The target was the response regulator SirA, from Gammaproteobacteria, and the binder was an antibody Fv.

The target sequence, possibly a single domain of the protein: MPTFDKELDTSGLNCPMPVMKTKKMLQSLEAGQVLHLLATDVGTKSDIPALVNKTGDQIVETSEEGGKFHFYIRKAS

The starting antibody, numbered sequentially along each chain: VH: QVQLVQSGAEVKKPGASVKVSCKAFGYTFTGDYIHWVRQAPGQGLEWVGWIRMGNGYTNYAQKFQGRVTMTRDTSISTAYMELSRLRSDDTAVYYCARQSFLTGYFDIWGQGTMVTVSS VL: DIQMTQSPSSVSASVGDRVTIACRASESIEDALNWYQQRPGKAPQLLIYAASNLQSGVPSRFSGSGSGTDFTLTINSLQPEDFATYYCQQFLFSPRTFGGGTKLEIK

Structure prediction before any mutation:
Amino acid sequence: MPTFDKELDTSGLNCPMPVMKTKKMLQSLEAGQVLHLLATDVGTKSDIPALVNKTGDQIVETSEEGGKFHFYIRKAS
Amino acid sequence: QVQLVQSGAEVKKPGASVKVSCKAFGYTFTGDYIHWVRQAPGQGLEWVGWIRMGNGYTNYAQKFQGRVTMTRDTSISTAYMELSRLRSDDTAVYYCARQSFLTGYFDIWGQGTMVTVSS
Amino acid sequence: DIQMTQSPSSVSASVGDRVTIACRASESIEDALNWYQQRPGKAPQLLIYAASNLQSGVPSRFSGSGSGTDFTLTINSLQPEDFATYYCQQFLFSPRTFGGGTKLEIK
């Protein structure tokens, strides 16, 4: 698992709440910081990649474990 | 101009199925959800479910699970809702509504499709 | 499911009046609440999103407030075109749920 600077757990939240909360958290991060996002909504599997493509941030790793989706997102310069 | 245009009114007998279409004009759907919301005559709004246009993932209200199927055809920018085993209390106007994947609100609504279920 | 209770169910008011509509959630929904307007025979239209944000093109006489469980839609200086039914909707949890509606009649 990559190291991370912040964690956001959106387990149990329905679309679009995981994406909305992730966008807000990424806006608060400094360049190079890594967000660990946990989600359970299947919509996040497409919405999180779409978000980071739009913001220019980078997904550095994804995984599925324990019924949750894991995203590691690096804030761009 | 962005708009959603739905198929015309339907009259069905109990036990039948209905399939309502919702075509988008003025933009491409791939980043959006289409929600279906119904309104029985003189009543309020009831959420049926959503479909994610880019990949076809769906989420249905439990009340409709097993009777509703939502599909899409991205080549013609169209979403569909099919409701089976119709009952008289399924009589309602069925709306489609757009939600961007970045927002929590329905910013564009179709005109509605009246579905009447009667003997 | 989250129950959304609107009050009053109907209100009759005059042009120029200030009208307040309440919406209560059965448990906290943070600020994940939208307000829609539905004119007779028409589809709903978005007025307010995320409790207090005015949608583009909506007159400034509309405003929303609240968080948690208690929310309010306010119309300042009621106009003839404001004759409609108003619905709140929560979007924090699935299924999405609407309030029962408030019918606003103009005298």

The site on SirA comprised a loop from Gly12 to Pro16, the helix after it carrying Met17, Val19, Met20 and Lys21, and a helical stretch from Val42 to Lys54. All structures and binding effects here were predicted, not measured, and may be mistaken.

The first round tried heavy-chain T103V + light-chain E30G, and predicted binding was essentially unchanged. Valine, like the similarly sized threonine, only grazed target Pro16 and Met20. Glycine removed the salt bridge from light-chain Glu30 to target Lys21, which suggested that this charge pair contributed little. The starting design stayed.

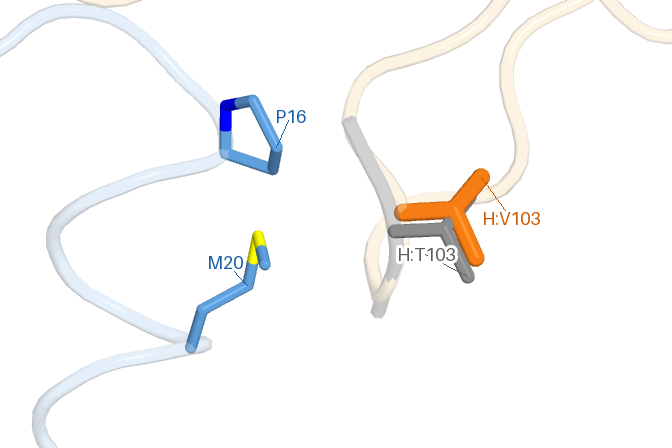
Heavy-chain T103V is shown near target Pro16 and Met20, with the old side chain gray, the new one orange and target residues blue. The close-ups each come from a single predicted structure, whose polar contacts are dashed; a bond that most other predictions lack is treated as absent in the text.

Heavy-chain F29I + F101W came next and gave a comparable predicted binder. Position 29 made no lasting contact with SirA either way. At 101, tryptophan lay against target Val19, Asp47, Ala50 and Leu51 just as phenylalanine had, so this largely nonpolar patch seemed to accept either ring. Neither mutation was kept.

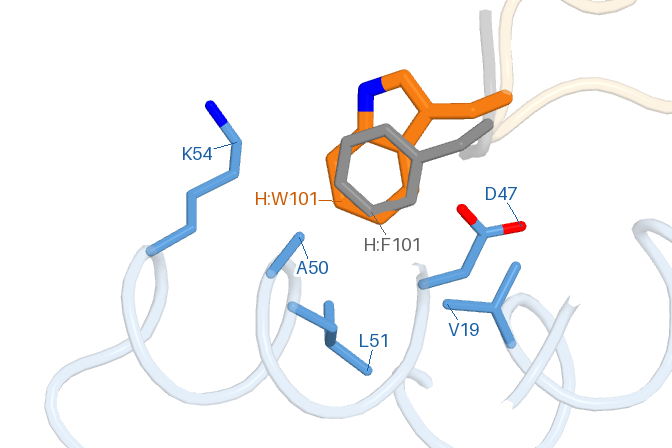
Heavy-chain F101W is shown with target Val19, Asp47, Ala50, Leu51 and Lys54.

In round three, heavy-chain Y33S + Q99M made a poorer predicted binder. Tyr33 had rested against target Cys15 and Asp47 and hydrogen-bonded to the aspartate, whereas the much shorter serine made no steady contact. Gln99 had packed against target Pro16, which methionine merely brushed. Either loss could have mattered, and both mutations were dropped.

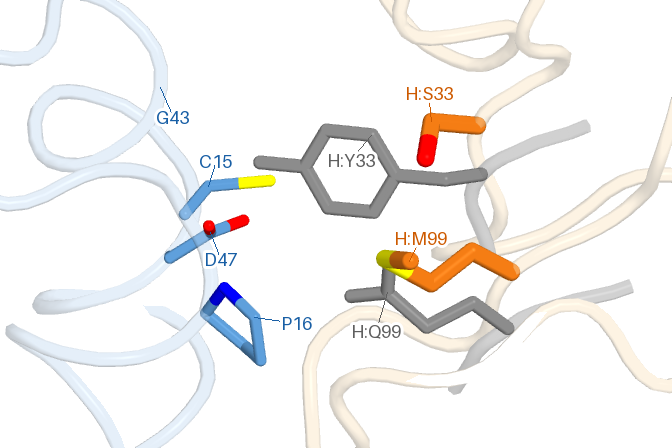
Heavy-chain Y33S + Q99M is shown with target Cys15, Pro16, Gly43 and Asp47.

In round four, light-chain F91Y + L92Y, in CDR-L3, made a better predicted binder. Tyr91 kept the contact with target Met17, exchanged Met20 for Pro16, and added a backbone hydrogen bond to Asn14. Tyr92 covered target Leu13 and Met17 as leucine had, but also paired backbone to backbone with Asn14. Elsewhere, heavy-chain Arg52 settled against target Ser46. A closer fit between the two loops probably helped, though neither tyrosine could be credited alone. This became the best design so far.

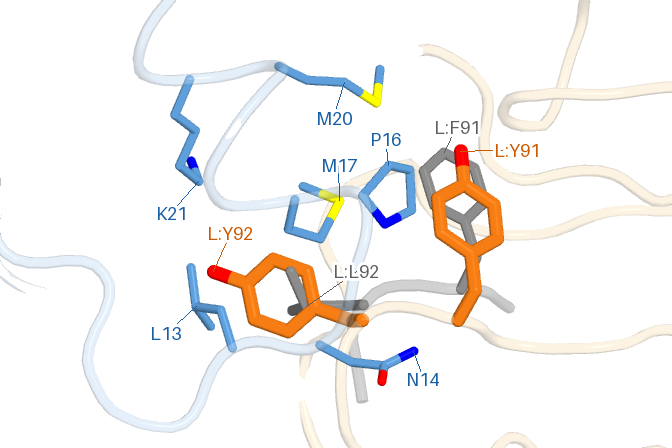
Light-chain F91Y + L92Y is shown with target Leu13, Asn14, Pro16, Met17 and Met20.

Round five combined heavy-chain T103W with light-chain E30Y + Y92W + R96F, and the result was a far poorer predicted binder. It could not be placed reliably on SirA, so its contacts were unknown. Bulky rings had replaced, among others, light-chain Glu30, the partner of target Lys21, and light-chain Arg96, which had hydrogen-bonded to the backbone of target Cys15. Crowding was one possible cause, and the set was discarded.

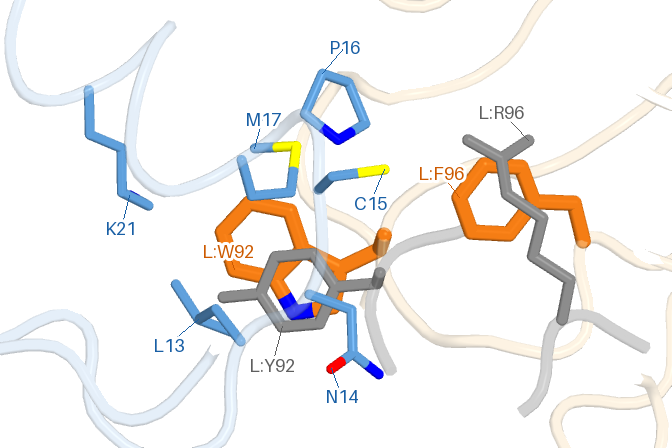
Light-chain Y92W + R96F is shown with target Leu13 through Met17 and Lys21.

Heavy-chain T103Y with light-chain E30Q + A32V + F93N also gave a much poorer predicted binder and was set aside. Light-chain Phe93 had leaned on target Leu13, a greasy partner less suited to polar asparagine. Heavy-chain Thr103 and light-chain Ala32, at the fringe of the interface, had both grown larger. With no trustworthy model of the complex, the cause remained open.

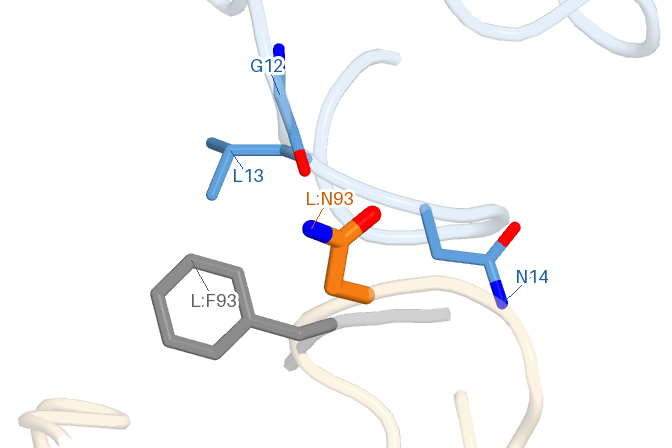
Light-chain F93N is shown with target Gly12, Leu13 and Asn14.

Round seven, heavy-chain Q99V + F101R with light-chain Y91K + F93M, produced a far poorer predicted binder than the best design so far. Again no dependable arrangement emerged. Positive charges had replaced the heavy-chain ring beside target Val19 and Leu51 and the light-chain ring beside target Pro16 and Met17. Burying charge against nonpolar groups is costly, which may have contributed. None of these mutations went forward.

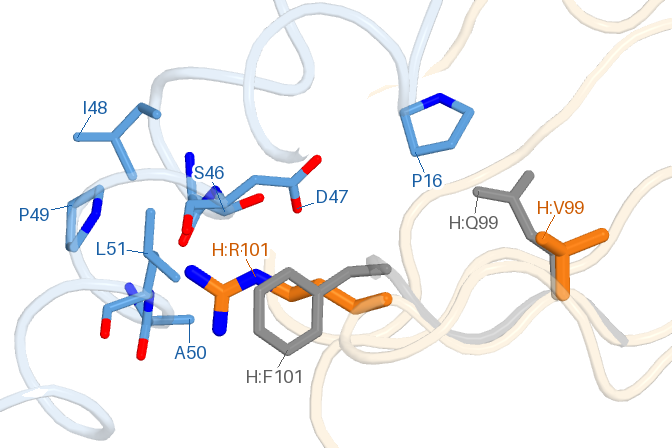
Heavy-chain Q99V + F101R, overlaid on the earlier design's pose, is shown with target Pro16 and Ser46 through Leu51.

From heavy-chain W50L + F101I + G104W with light-chain S94H came a much poorer predicted binder, which was dropped. On the heavy chain, Leu50 lost tryptophan's contacts with target Cys15, Val42 and Gly43, while Ile101 reached only target Asp47 and Ala50. Light-chain Tyr91 also lost its hydrogen bond to target Asn14. Heavy-chain Trp104 did pack against target Pro16 and Met20, and light-chain His94 hydrogen-bonded to the target's Cys15 backbone, but these gains apparently could not compensate.

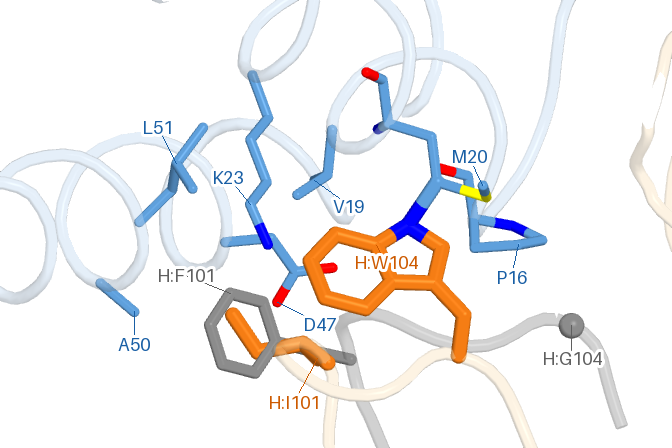
Heavy-chain F101I + G104W is shown with target Pro16, Val19, Met20, Asp47, Ala50 and Leu51.

Round nine, heavy-chain T28S + F101W, left predicted binding about level. Position 28 stayed out of contact. Trp101 covered much the same patch as phenylalanine, though without target Lys54, and heavy-chain Arg52 no longer packed against target Ser46. The larger ring again looked acceptable without offering a clear advantage, and the pair was not adopted.

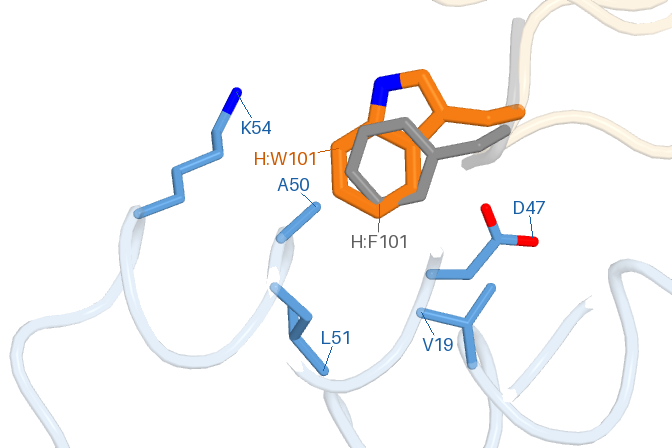
Heavy-chain F101W is shown with target Val19, Asp47, Ala50, Leu51 and Lys54.

With heavy-chain F101H + T103V, the antibody became a poorer predicted binder. His101 held only target Asp47, giving up Val19, Ala50, Leu51 and Lys54, and heavy-chain Tyr33, Trp50 and Leu102 lost some packing too. Val103 skimmed target Pro16 as threonine had, so the smaller, more polar ring at 101 was the likelier cause. The round-four design remained in place.

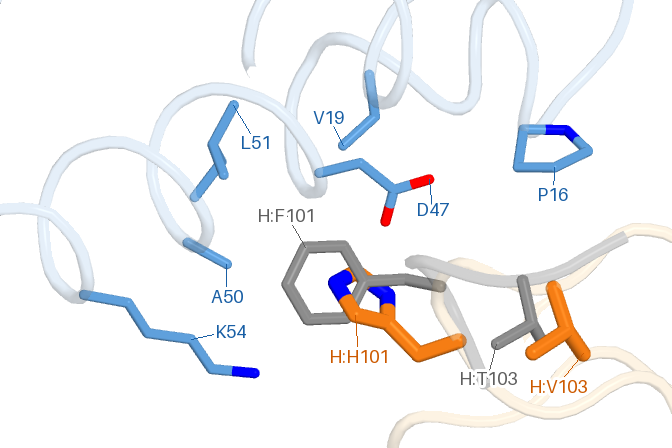
Heavy-chain F101H + T103V is shown with target Pro16, Val19, Asp47, Ala50, Leu51 and Lys54.

Round eleven joined heavy-chain F101W + L102T to light-chain F93Y + R96T and yielded a better predicted binder. Heavy-chain Trp101 spanned phenylalanine's whole patch, while Thr102 gave up leucine's contacts with target Val19 and Lys54. On the light chain, Tyr93 stayed against target Leu13, Thr96 lost arginine's bond to target Cys15, and Ser94 gained a backbone-to-backbone hydrogen bond with target Gly12. Since F101W had brought no gain in earlier pairings, the benefit probably depended on its companions, perhaps because smaller side chains let the loops settle. All four mutations were carried forward.

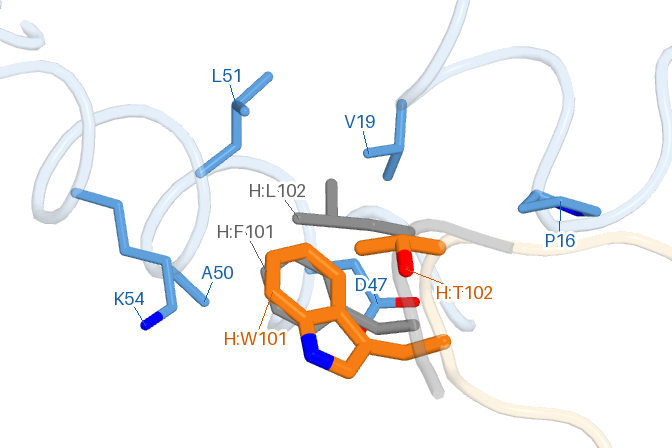
Heavy-chain F101W + L102T is shown with target Pro16, Val19, Asp47, Ala50, Leu51 and Lys54.

Heavy-chain N55G + light-chain Y92K then gave a predicted binder on a par with the best design so far. Gly55 lost the hydrogen bond to target Ser46, although heavy-chain Arg52 now packed there. Lys92 lost tyrosine's contact with target Lys21 but kept the backbone bond to Asn14 and still lay along Leu13 and Met17, presumably using its long hydrocarbon stem. Neither mutation was retained.

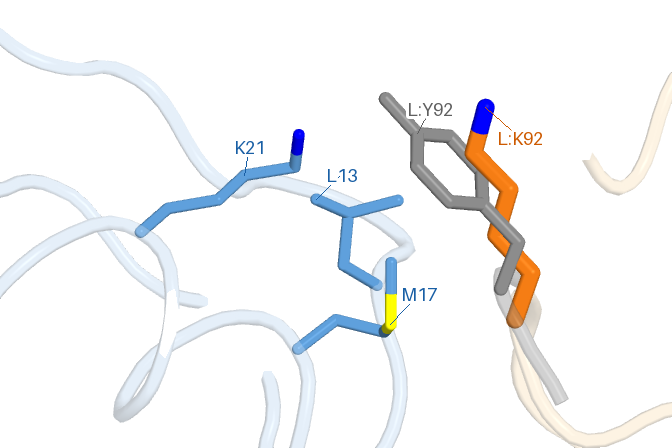
Light-chain Y92K is shown with target Leu13, Met17 and Lys21.

In round thirteen, heavy-chain W101T + T102W resulted in a poorer predicted binder. Thr101 touched only target Asp47, while Trp102 took over Val19, Ala50, Leu51 and Lys54. The same patch was covered, so the contacts alone did not explain the decline. The ring may simply have fitted better from position 101, where it stayed.

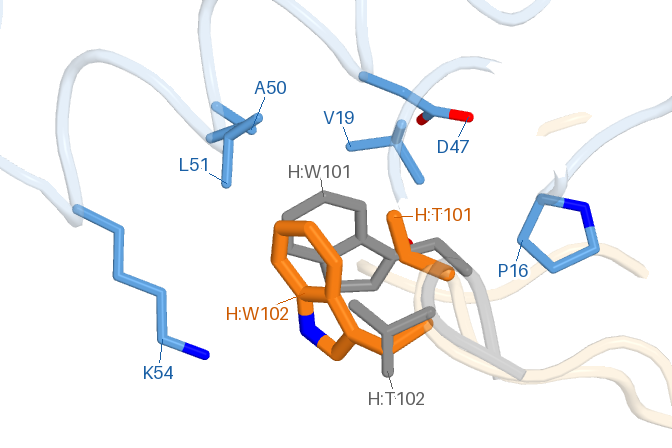
Heavy-chain W101T + T102W is shown with target Pro16, Val19, Asp47, Ala50, Leu51 and Lys54.

Heavy-chain M53A + N55A, in CDR-H2, resulted in a better predicted binder. Position 53 had no stable contact before or after. Ala55 gave up the hydrogen bond to target Ser46, and heavy-chain Tyr57 gained packing against that serine. Surface hydrogen bonds compete with water, so this one may have been worth little, as the glycine variant had also hinted. The source of the gain was uncertain, but both alanines joined the best design so far.

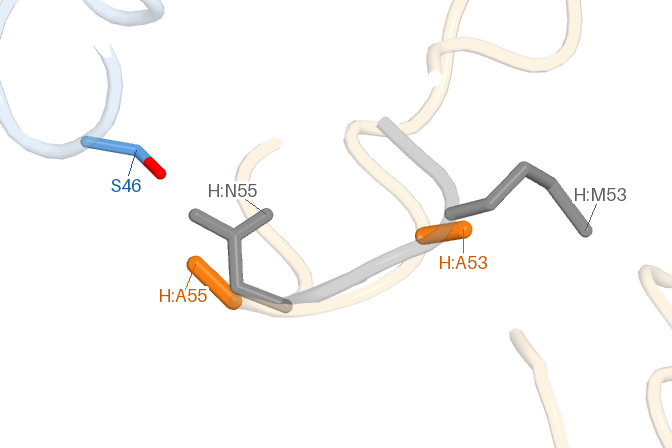
Heavy-chain M53A + N55A is shown with target Ser46.

Light-chain Q55Y + Y92L produced a poorer predicted binder and was not kept. Light-chain position 55 made no steady contact in either form. Leu92 retained target Leu13, Met17 and the Asn14 backbone bond but lost Lys21, a loss that had been tolerated in the lysine variant. Perhaps more telling, neighbouring light-chain Tyr91 lost both its hydrogen bond to target Asn14 and its packing against Pro16.

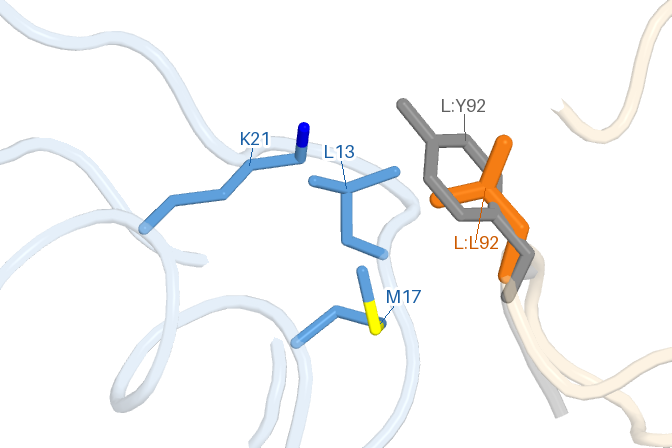
Light-chain Y92L is shown with target Leu13, Met17 and Lys21.

The best design overall was therefore that of round fourteen, a far better predicted binder than the start, with a confidently modelled interface. It carried heavy-chain M53A + N55A + F101W + L102T and light-chain F91Y + L92Y + F93Y + R96T.

Its sequence: VH: QVQLVQSGAEVKKPGASVKVSCKAFGYTFTGDYIHWVRQAPGQGLEWVGWIRAGAGYTNYAQKFQGRVTMTRDTSISTAYMELSRLRSDDTAVYYCARQSWTTGYFDIWGQGTMVTVSS VL: DIQMTQSPSSVSASVGDRVTIACRASESIEDALNWYQQRPGKAPQLLIYAASNLQSGVPSRFSGSGSGTDFTLTINSLQPEDFATYYCQQYYYSPTTFGGGTKLEIK

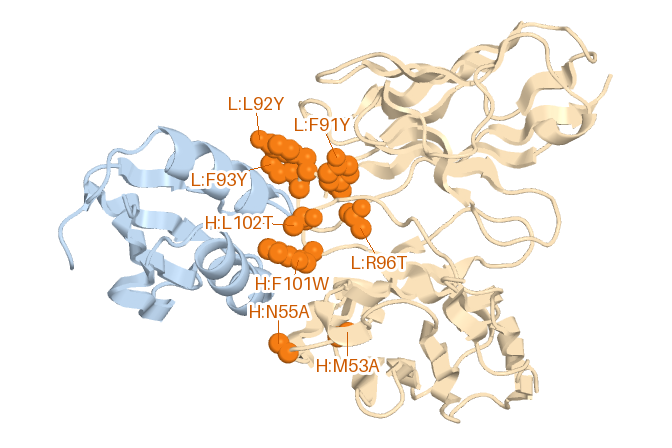
The whole final complex is shown with SirA pale blue, the antibody pale orange and the side chains that differ from the start as orange spheres.

So what did SirA want from a binder? On the helices, the predictions favored a large hydrophobic ring, phenylalanine or tryptophan, at heavy-chain position 101, lying across target Val19, Ala50 and Leu51. Beside it, heavy-chain Tyr33 and Arg52 met target Asp47 with a hydrogen bond and a salt bridge, while heavy-chain Trp50 and Tyr57 covered target Val42. Along the target's Gly12 to Met17 stretch, the predictions favored tyrosines at light-chain positions 91 to 93, with backbone hydrogen bonds from CDR-L3 to target Gly12 and Asn14. Small side chains sufficed at heavy-chain 53, 55 and 102 and light-chain 96.

The predictions argued against shrinking, charging or relocating the ring at heavy-chain 101, stripping the rings from heavy-chain 33 or 50, returning light-chain 92 to leucine, and adding several bulky residues around the rim at once. Because every round combined mutations, each of these preferences remained an inference.